The target was the Halobacterial output domain-containing protein from Natronoarchaeum.

Target sequence: MTGTTHGGHDRQQRIKREWDETTPPSTALVRAVANARGVEPTDLRPLYEVVDAEALDSLVRERDVTMTVEYHDFLATIHGDGRIELVDCEDES

Starting antibody Fv, numbered sequentially along each chain: VH: EVQLVESGGGLVQPGGSLRLSCAASGFTISSNFIHWVRQAPGQGLEWVAYIDPRDGDTSYADSVKGRFTISADTSKNTAYLQMNSLRAEDTAVYYCARPAVYDGGVKLYDEFEYWGQGTLVTVSS VL: DIQMTQSPSSLSASVGDRVTITCRASQSINNLFAWYQQKPGKAPKLLIYSASKLLSGVPSRFSGSRSGTDFTLTISSLQPEDFATYYCQQYDFRSDTFTFGQGTKVEIK

Backbone model:
């Protein structure tokens, strides 16, 4: 029997972060990934090469949409309620 | 002023149980991880467990899995550590702690900025 | 699980000395790493987060760095208030666990 426990063995392992309301979600995503990798944000490939940053900011902030983006070997999920979750992507090239 | 105050420590026999409390003030635990970290006399620090009261997510060190249960009561702004099947090696000062660091508008949850004063648990026959 | 090996276990130094403390992770980890100072009878104090970032209010003589799986805390000019025990700590997000090094006691020579 699996998945019957409250957030137990069936949760994905993840780095948890939170963004504050004064920071654009796209900026917070880049900073969270840079922090987890131990690099500067400018060392990462630009986010606009992966997603429309303005659209991301608008959807998450204004529409309370949850967005998931693959970025620098993370599957990054951004929630309208301020949560950011990074899941390590295996087997990417 | 952020404060964490532990209570409930004491002397207990092996195989016994004890419940520790971590009363928080100056912030709400509903939006913050709460951790327990222990330190045996003359020894180093050992992480024990955390709870994320927002979604109930928990994690435990292997040394306490199955014996300890962390919980939170957001209405009392208090976290708890239920310790069962206590052993001599569980003798320690138990601290509660919370992360609070912001890095460029991003809150981190993987280091401990605030700590309580600790409560001593002694497991002895 | 990741094991942290902290060295030295103790050292003796004089005021003004440069002090270096090292933690080695048993395997490659992300930059989820911190340094703490603890004085007798007190709770630990966070000094460094994210391997190299200084917490606000911590003196600039403290610094952290990373080279691969080796993490270093440096005190550039030891002060009387720096005699304490120092701990490294990492978060392993894959096992969702936290691990401390065994500590380094810095004593007056």
């Amino acid at each position: 029997m699996t998945g019957t426990t409250h957030g137990g063995h069936d949760r994905q392992q993840r780095i948890k972060r939170e963004w504050d309301e004064t920071t654009p979600p796209s900026t917070a995503l880049v900073r969270a990934v840079a922090n987890a990798r131990g690099v500067e944000p400018t060392d990462l490939r630009p986010l606009y090469e992966v997603v429309d940053a303005e659209a991301l900011d608008s959807l998450v902030r204004e529409r309370d949409v949850t967005m998931t983006v693959e970025y620098h070997d993370f599957l990054a999920t951004i929630h309208g309620d301020g949560r950011i979750e990074l899941v390590d992507c295996e087997d990417e090239s | 002023e952020v404060q964490l105050v532990e209570s409930g420590g004491g002397l207990v026999q092996p195989g016994g149980s004890l419940r520790l409390s971590c009363a928080a003030s100056g912030f709400t635990i509903s939006s913050n991880f709460i951790h327990w970290v222990r330190q045996a006399p003359g020894q180093g620090l050992e992480w024990v467990a955390y709870i994320d009261p927002r979604d109930g997510d928990t994690s435990y060190a292997d040394s306490v899995k199955g014996r300890f249960t962390i919980s939170a009561d957001t209405s009392k702004n208090t976290a708890y550590l239920q310790m069962n099947s206590l052993r001599a090696e569980d003798t320690a000062v138990y601290y509660c702690a919370r992360p609070a660091v912001y890095d460029g508008g991003v809150k981190l949850y993987d280091e401990f900025e605030y700590w309580g004063q600790g409560t001593l648990v002694t497991v002895s026959s | 699980d990741i094991q942290m090996t902290q060295s030295p276990s103790s050292l003796s130094a004089s005021v003004g000395d440069r002090v270096t403390i090292t933690c080695r992770a048993s395997q490659s980890i992300n930059n989820l790493f911190a340094w703490y100072q603890q004085k007798p009878g007190k709770a630990p104090k966070l000094l460094i987060y994210s391997a190299s970032k200084l917490l606000s209010g911590v003196p600039s003589r403290f610094s952290g760095s990373r080279s691969g799986t080796d993490f270093t805390l440096t005190i550039s000019s030891l002060q009387p208030e720096d005699f304490a025990t120092y701990y490294c700590q990492q978060y392993d997000f894959r096992s969702d666990t936290f691990t401390f090094g065994q500590g380094t006691k810095v004593e007056i020579k």

All structures and effects on binding described here came from a prediction model, not from laboratory measurement.

## Mutant 1: VH F33E/Y109P

VH F33E/Y109P was predicted to bind more weakly than the starting design, which served as the first reference. VH Y109 had lain against target K16, R17 and E18 and hydrogen-bonded to E18, whereas proline reached only K16 and R17. VH E33 hardly met target K16, where the phenylalanine had packed, and VL N31 lost its backbone hydrogen bond with target A36. Either change could have been responsible, and neither was kept.

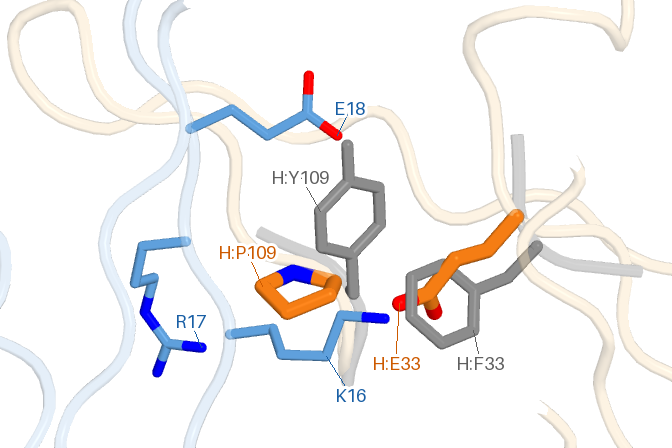
VH Y109P and F33E beside target K16, R17 and E18, with old side chains in gray, new ones in orange and target residues in blue. The close-ups each come from a single predicted structure, whose polar contacts are dashed; the description keeps to bonds found in a majority of the models.

## Mutant 2: VH R54G

Predicted affinity decreased with VH R54G, so the reference stood. This CDR-H2 arginine had formed a salt bridge with target E18 and rested against target R83 despite their like charges. Glycine made no lasting contact. VH K107 picked up a salt bridge to target E18, but that apparently did not make up for the missing side chain.

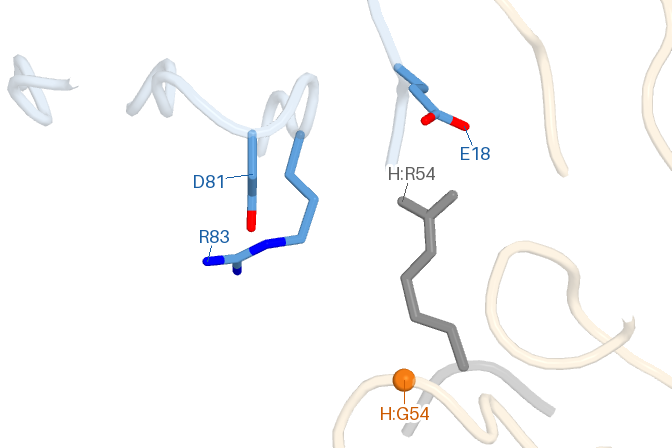
VH R54G with target E18, D81 and R83.

## Mutant 3: VH R54K

VH R54K left predicted binding about the same and was not adopted. Lysine only grazed target E18, while VH K107 again paired with that glutamate and VH L108 gained packing against target N35. Taken with the glycine result, this suggested that a long, positive side chain was useful at VH 54 even without a direct salt bridge.

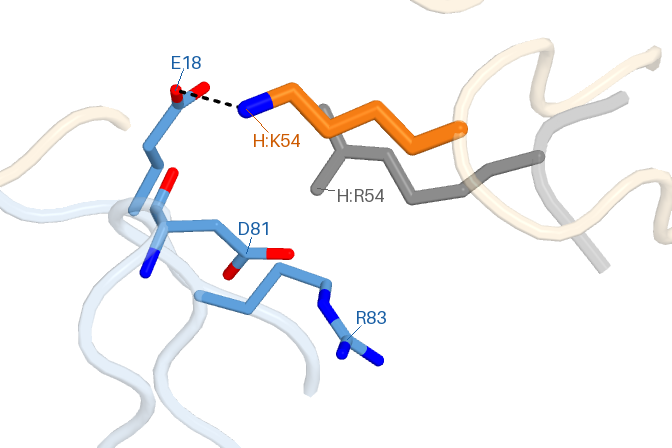
VH R54K with target E18, D81 and R83.

## Mutant 4: VH G104V/L108P

VH G104V/L108P came out far behind in the prediction and was discarded. In the reference CDR-H3, the G104 backbone hydrogen-bonded to target R31 and L108 leaned on target R17. The mutant could not be placed reliably, so its contacts were unknown. Valine and proline both restrict backbone geometry, and either may have distorted the loop.

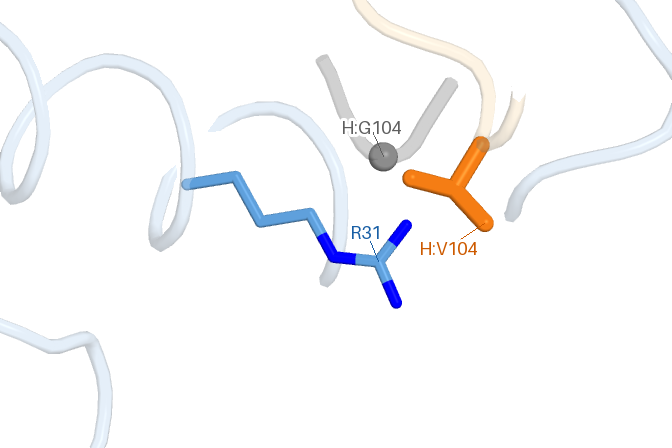
VH G104V with target R31.

## Mutant 5: VH K107I/VL N30L

Predicted binding was stronger for VH K107I/VL N30L, which became the reference. In CDR-L1, N30 had touched target A36 and hydrogen-bonded to R37; leucine instead packed against target R37 and F74. VH I107 preserved the lysine's packing and backbone hydrogen bond with target E18. VL N31 gained a hydrogen bond to the target N35 backbone, while VL R94 lost its salt bridge with target D88. Hydrophobic contact with the F74 ring was a plausible source of the gain, though the changes were not separated.

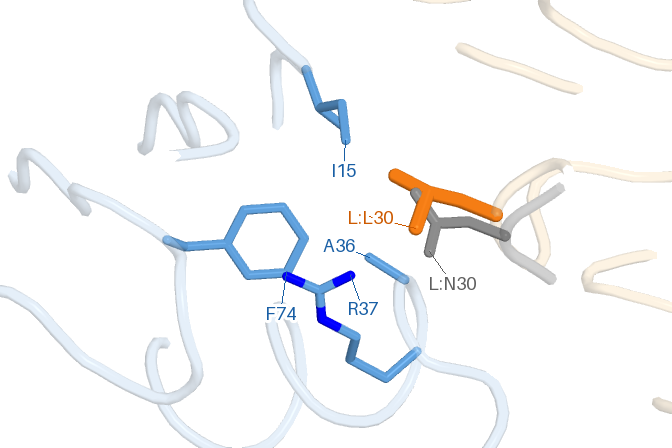
VL N30L with target I15, A36, R37 and F74.

## Mutant 6: VH I107L/VL Y91I

VH I107L/VL Y91I was predicted to destabilize the complex greatly and was dropped. VH L107 met target E18 as isoleucine had, and VL I91 lost only the tyrosine's faint contact with target R14. Yet the antibody shifted, and VL N31, L32 and F93 lost contacts with target N35, A36 and D88, respectively. Contacts at the changed positions did not explain so large a loss; VL Y91 may have helped support the surrounding loops.

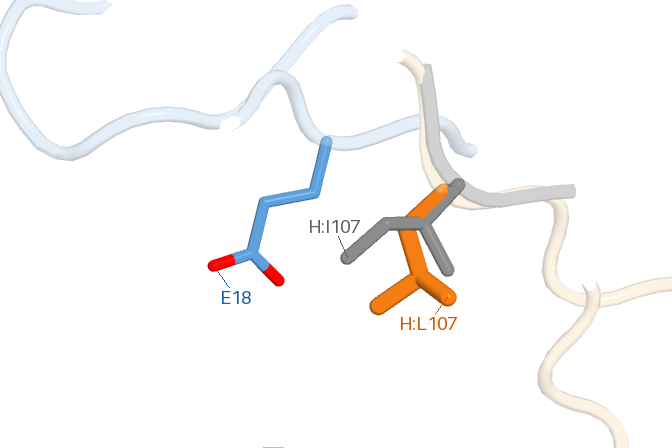
VH I107L with target E18.

## Mutant 7: VL S50T

With VL S50T, predicted binding was weaker, and serine was retained. The CDR-L2 serine had hydrogen-bonded to target N35, whereas threonine merely rested against it. VL N31 also lost its bond to the backbone of that target residue. The added methyl group may have disturbed the local hydrogen-bond geometry without supplying a replacement.

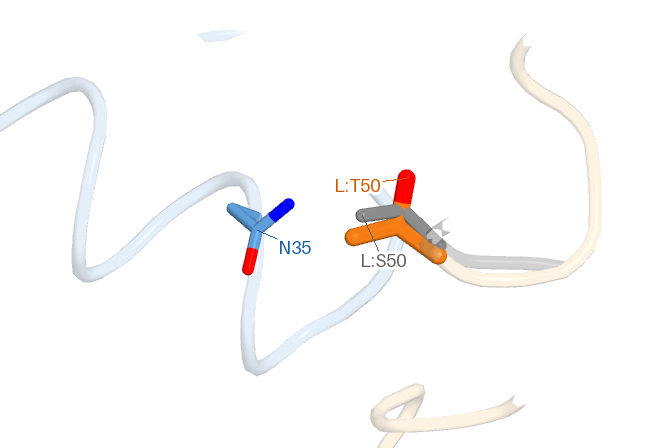
VL S50T with target N35.

## Mutant 8: VH F33E

VH F33E alone increased predicted affinity and was carried into the reference. This CDR-H1 position exchanged aromatic packing against target K16 for a salt bridge with it, and VH D57 gained a salt bridge with target R14. A carboxylate seemed to suit this basic patch better than a ring. That pointed to Y109P as the likely liability in mutant 1, although the backgrounds differed.

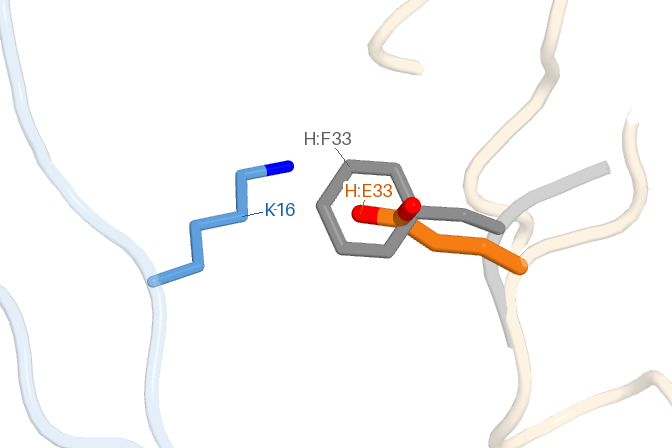
VH F33E with target K16.

## Mutant 9: VH I107K/VL F93W

VH I107K/VL F93W was predicted to bind more tightly and became the reference. The restored lysine kept the packing and backbone bond with target E18 and added a salt bridge to it, while VH D55 lost its bridge with target K16. In CDR-L3, tryptophan covered target Q13, I15 and D88, as phenylalanine had. The charge pair, the broader ring or both could have supplied the gain.

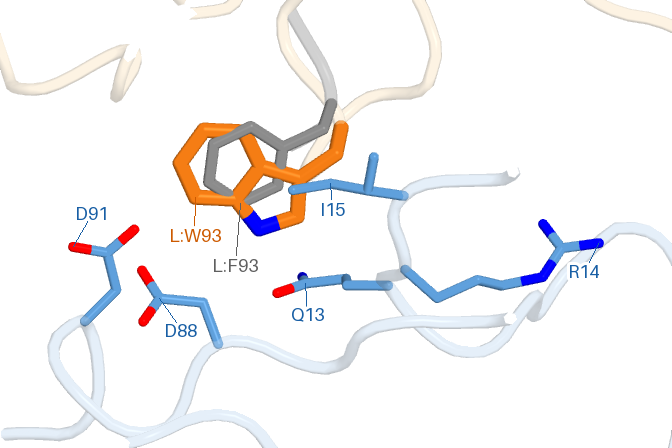
VL F93W with target Q13, I15, D88 and nearby residues.

## Mutant 10: VH Y50F/VL L30P

Predicted affinity decreased sharply with VH Y50F/VL L30P, and the reference stood. VL P30 contacted target I15 where leucine had met F74, and VH F50 lost the tyrosine's marginal contact with target K16. The antibody moved, and VL N31 and R66 lost hydrogen bonds to the target backbone at N35 and R37. Proline may have reshaped CDR-L1, though a role for the missing tyrosine hydroxyl could not be excluded.

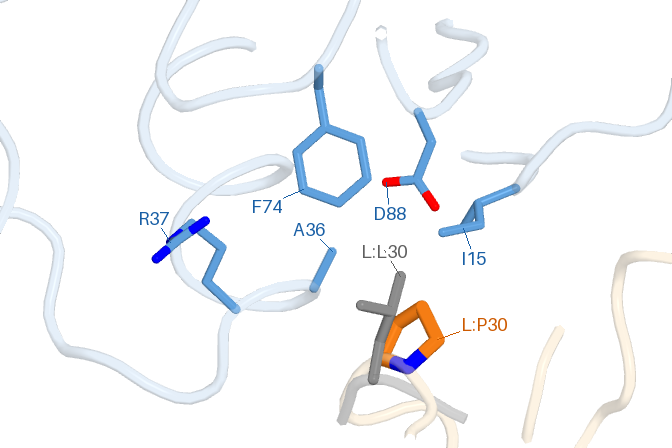
VL L30P with target I15, A36, R37, F74 and D88.

## Mutant 11: VH D57Y

VH D57Y came out roughly level in the prediction and was not kept. The CDR-H2 aspartate's salt bridges with target R11 and R14 gave way to tyrosine packing against R11. VH D55 now paired with target R11 and VH Y50 hydrogen-bonded to target K16, while VH D52 lost its bridge to K16. These rearrangements appeared to balance out.

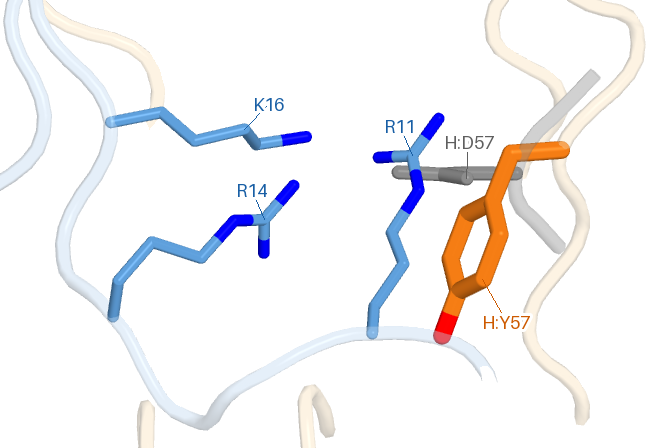
VH D57Y with target R11, R14 and K16.

## Mutant 12: VH E33Y/D103L

VH E33Y/D103L was predicted to bind more weakly and was set aside. At VH 33, the salt bridge with target K16 became a hydrogen bond. At VH 103 in CDR-H3, a hydrogen bond to target N35 became simple packing. VH D52 and K107 also lost their bridges to target K16 and E18. Poorer polar pairing probably accounted for the loss, but it could not be assigned to either change.

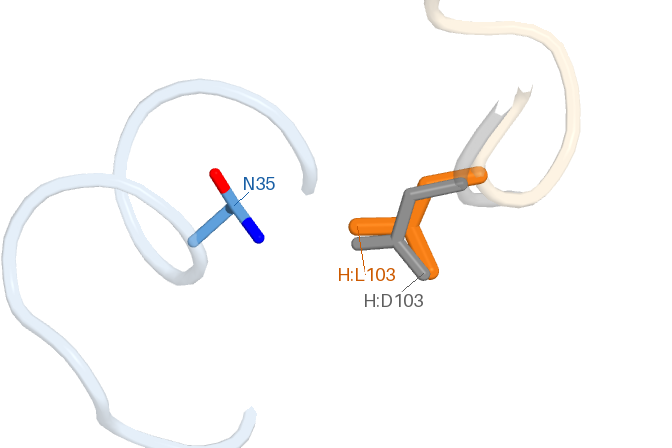
VH D103L with target N35.

## Mutant 13: VL Y91D/D96G

VL Y91D/D96G came out behind in the prediction, leaving the reference unchanged. VL D91 formed a salt bridge with target R11 where tyrosine had only brushed R14, and VL 96 stayed at the fringe of target R11. However, VH V106 lost its packing against target A32, and VL N31 lost contacts with target N35 and A36. A looser hold on that helix may have outweighed the new charge pair.

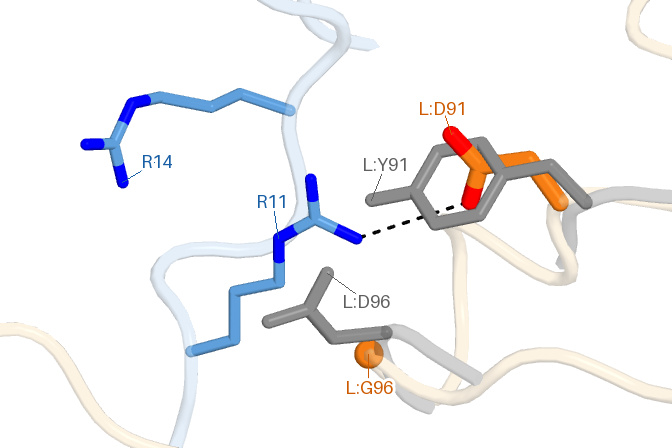
VL D96G and Y91D with target R11 and R14.

## Mutant 14: VH Y109Q/VL Y91D

Predicted binding was far weaker for VH Y109Q/VL Y91D, which was discarded. Glutamine only skimmed target K16, R17 and E18, giving up the tyrosine's packing and hydrogen bond. VL D91 found no stable partner this time, and VH D103 and VL N31 lost their hydrogen bonds to target N35. The result fitted a need for the ring at VH 109, although VL Y91D may also have contributed.

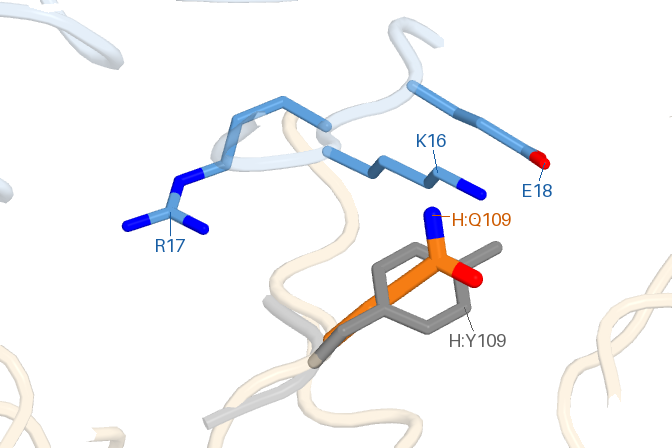
VH Y109Q with target K16, R17 and E18.

## Mutant 15: VL L30G/W93Y

VL L30G/W93Y was predicted to destabilize the complex and was not carried forward. Glycine gave up the leucine's contact with target F74, and framework residue VL R66 lost its bond to the target R37 backbone. VL Y93 retained the tryptophan's partners, adding packing against target R14 and a hydrogen bond to target D88. Removal of the leucine therefore seemed the likelier cause, though it was not tested alone.

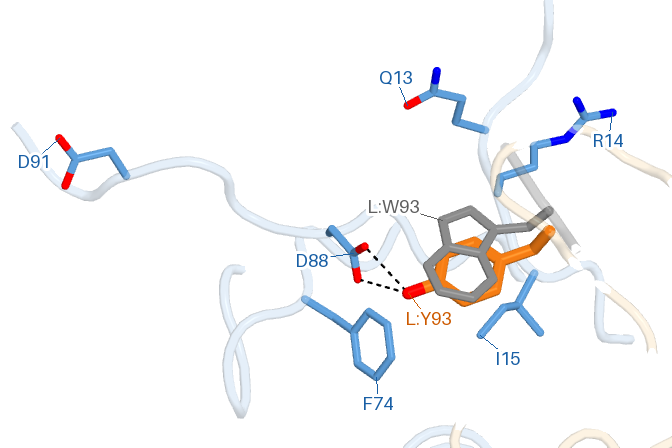
VL W93Y with target Q13, R14, I15, D88 and nearby residues.

## Mutant 16: VH D57E/VL S50L

Predicted affinity was essentially unchanged by VH D57E/VL S50L, so the reference remained. VH E57 bridged to target R14 and K16 instead of R11 and R14. VL L50 replaced the serine's hydrogen bond to target N35 with packing, and VH V106 and L108 lost contact with target A32 and N35. VL K53 gained a hydrogen bond to target N35. Either that bond or the glutamate may have offset the kind of cost seen with S50T.

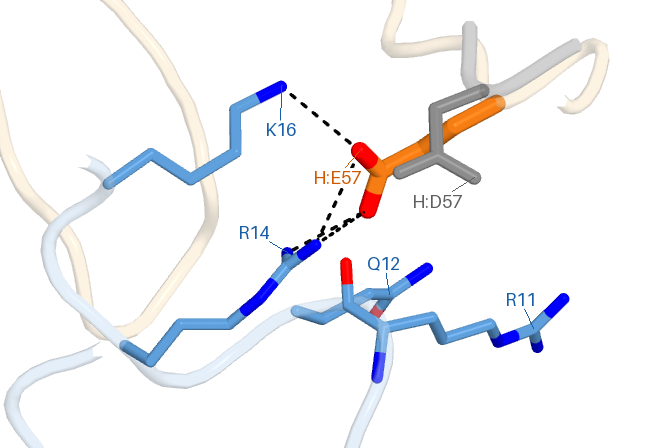
VH D57E with target R11, Q12, R14 and K16.

## Final design

The best design was mutant 9, which was predicted to bind far more tightly than the start. With VH 107 back to lysine, its net changes were VH F33E and VL N30L/F93W.

Final sequence: VH: EVQLVESGGGLVQPGGSLRLSCAASGFTISSNEIHWVRQAPGQGLEWVAYIDPRDGDTSYADSVKGRFTISADTSKNTAYLQMNSLRAEDTAVYYCARPAVYDGGVKLYDEFEYWGQGTLVTVSS VL: DIQMTQSPSSLSASVGDRVTITCRASQSILNLFAWYQQKPGKAPKLLIYSASKLLSGVPSRFSGSRSGTDFTLTISSLQPEDFATYYCQQYDWRSDTFTFGQGTKVEIK

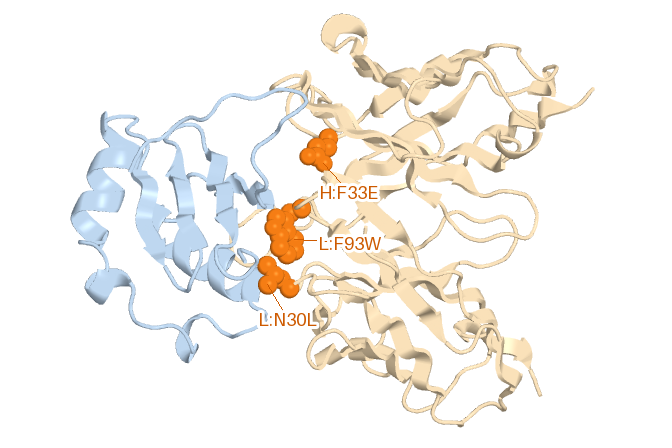
The final complex, with the target in pale blue, the antibody in pale orange and side chains that differ from the start as orange spheres.

## What the predictions favored

The modelled interface centered on the target strand from I15 to E18 and the helix around N35. CDR-H3 paired its backbone with target E18 and D20 through VH K107 and G105, while VH V106, L108 and aromatic Y109 supplied packing. Around this core, the predictions favored complementary charges: acidic VH E33 and D52 at target K16, VH D110 at target R17, and long, basic side chains at VH 54 and 107 near target E18. VH 57 was more tolerant and accepted tyrosine.

On VL, the favored designs had a hydrophobic leucine at 30 against target F74 and a large aromatic ring at 93 over target Q13, I15 and D88. Target N35 appeared to prefer hydrogen-bonding partners, provided by VH D103, VL N31 and VL S50.

The predictions argued against glycine at VH 54 and threonine at VL 50. On the less certain evidence of paired changes, they also disfavored new prolines in the contacting loops, valine at VH 104, glycine at VL 30, and replacement of VH Y109 or VL Y91, even though the latter scarcely reached the target.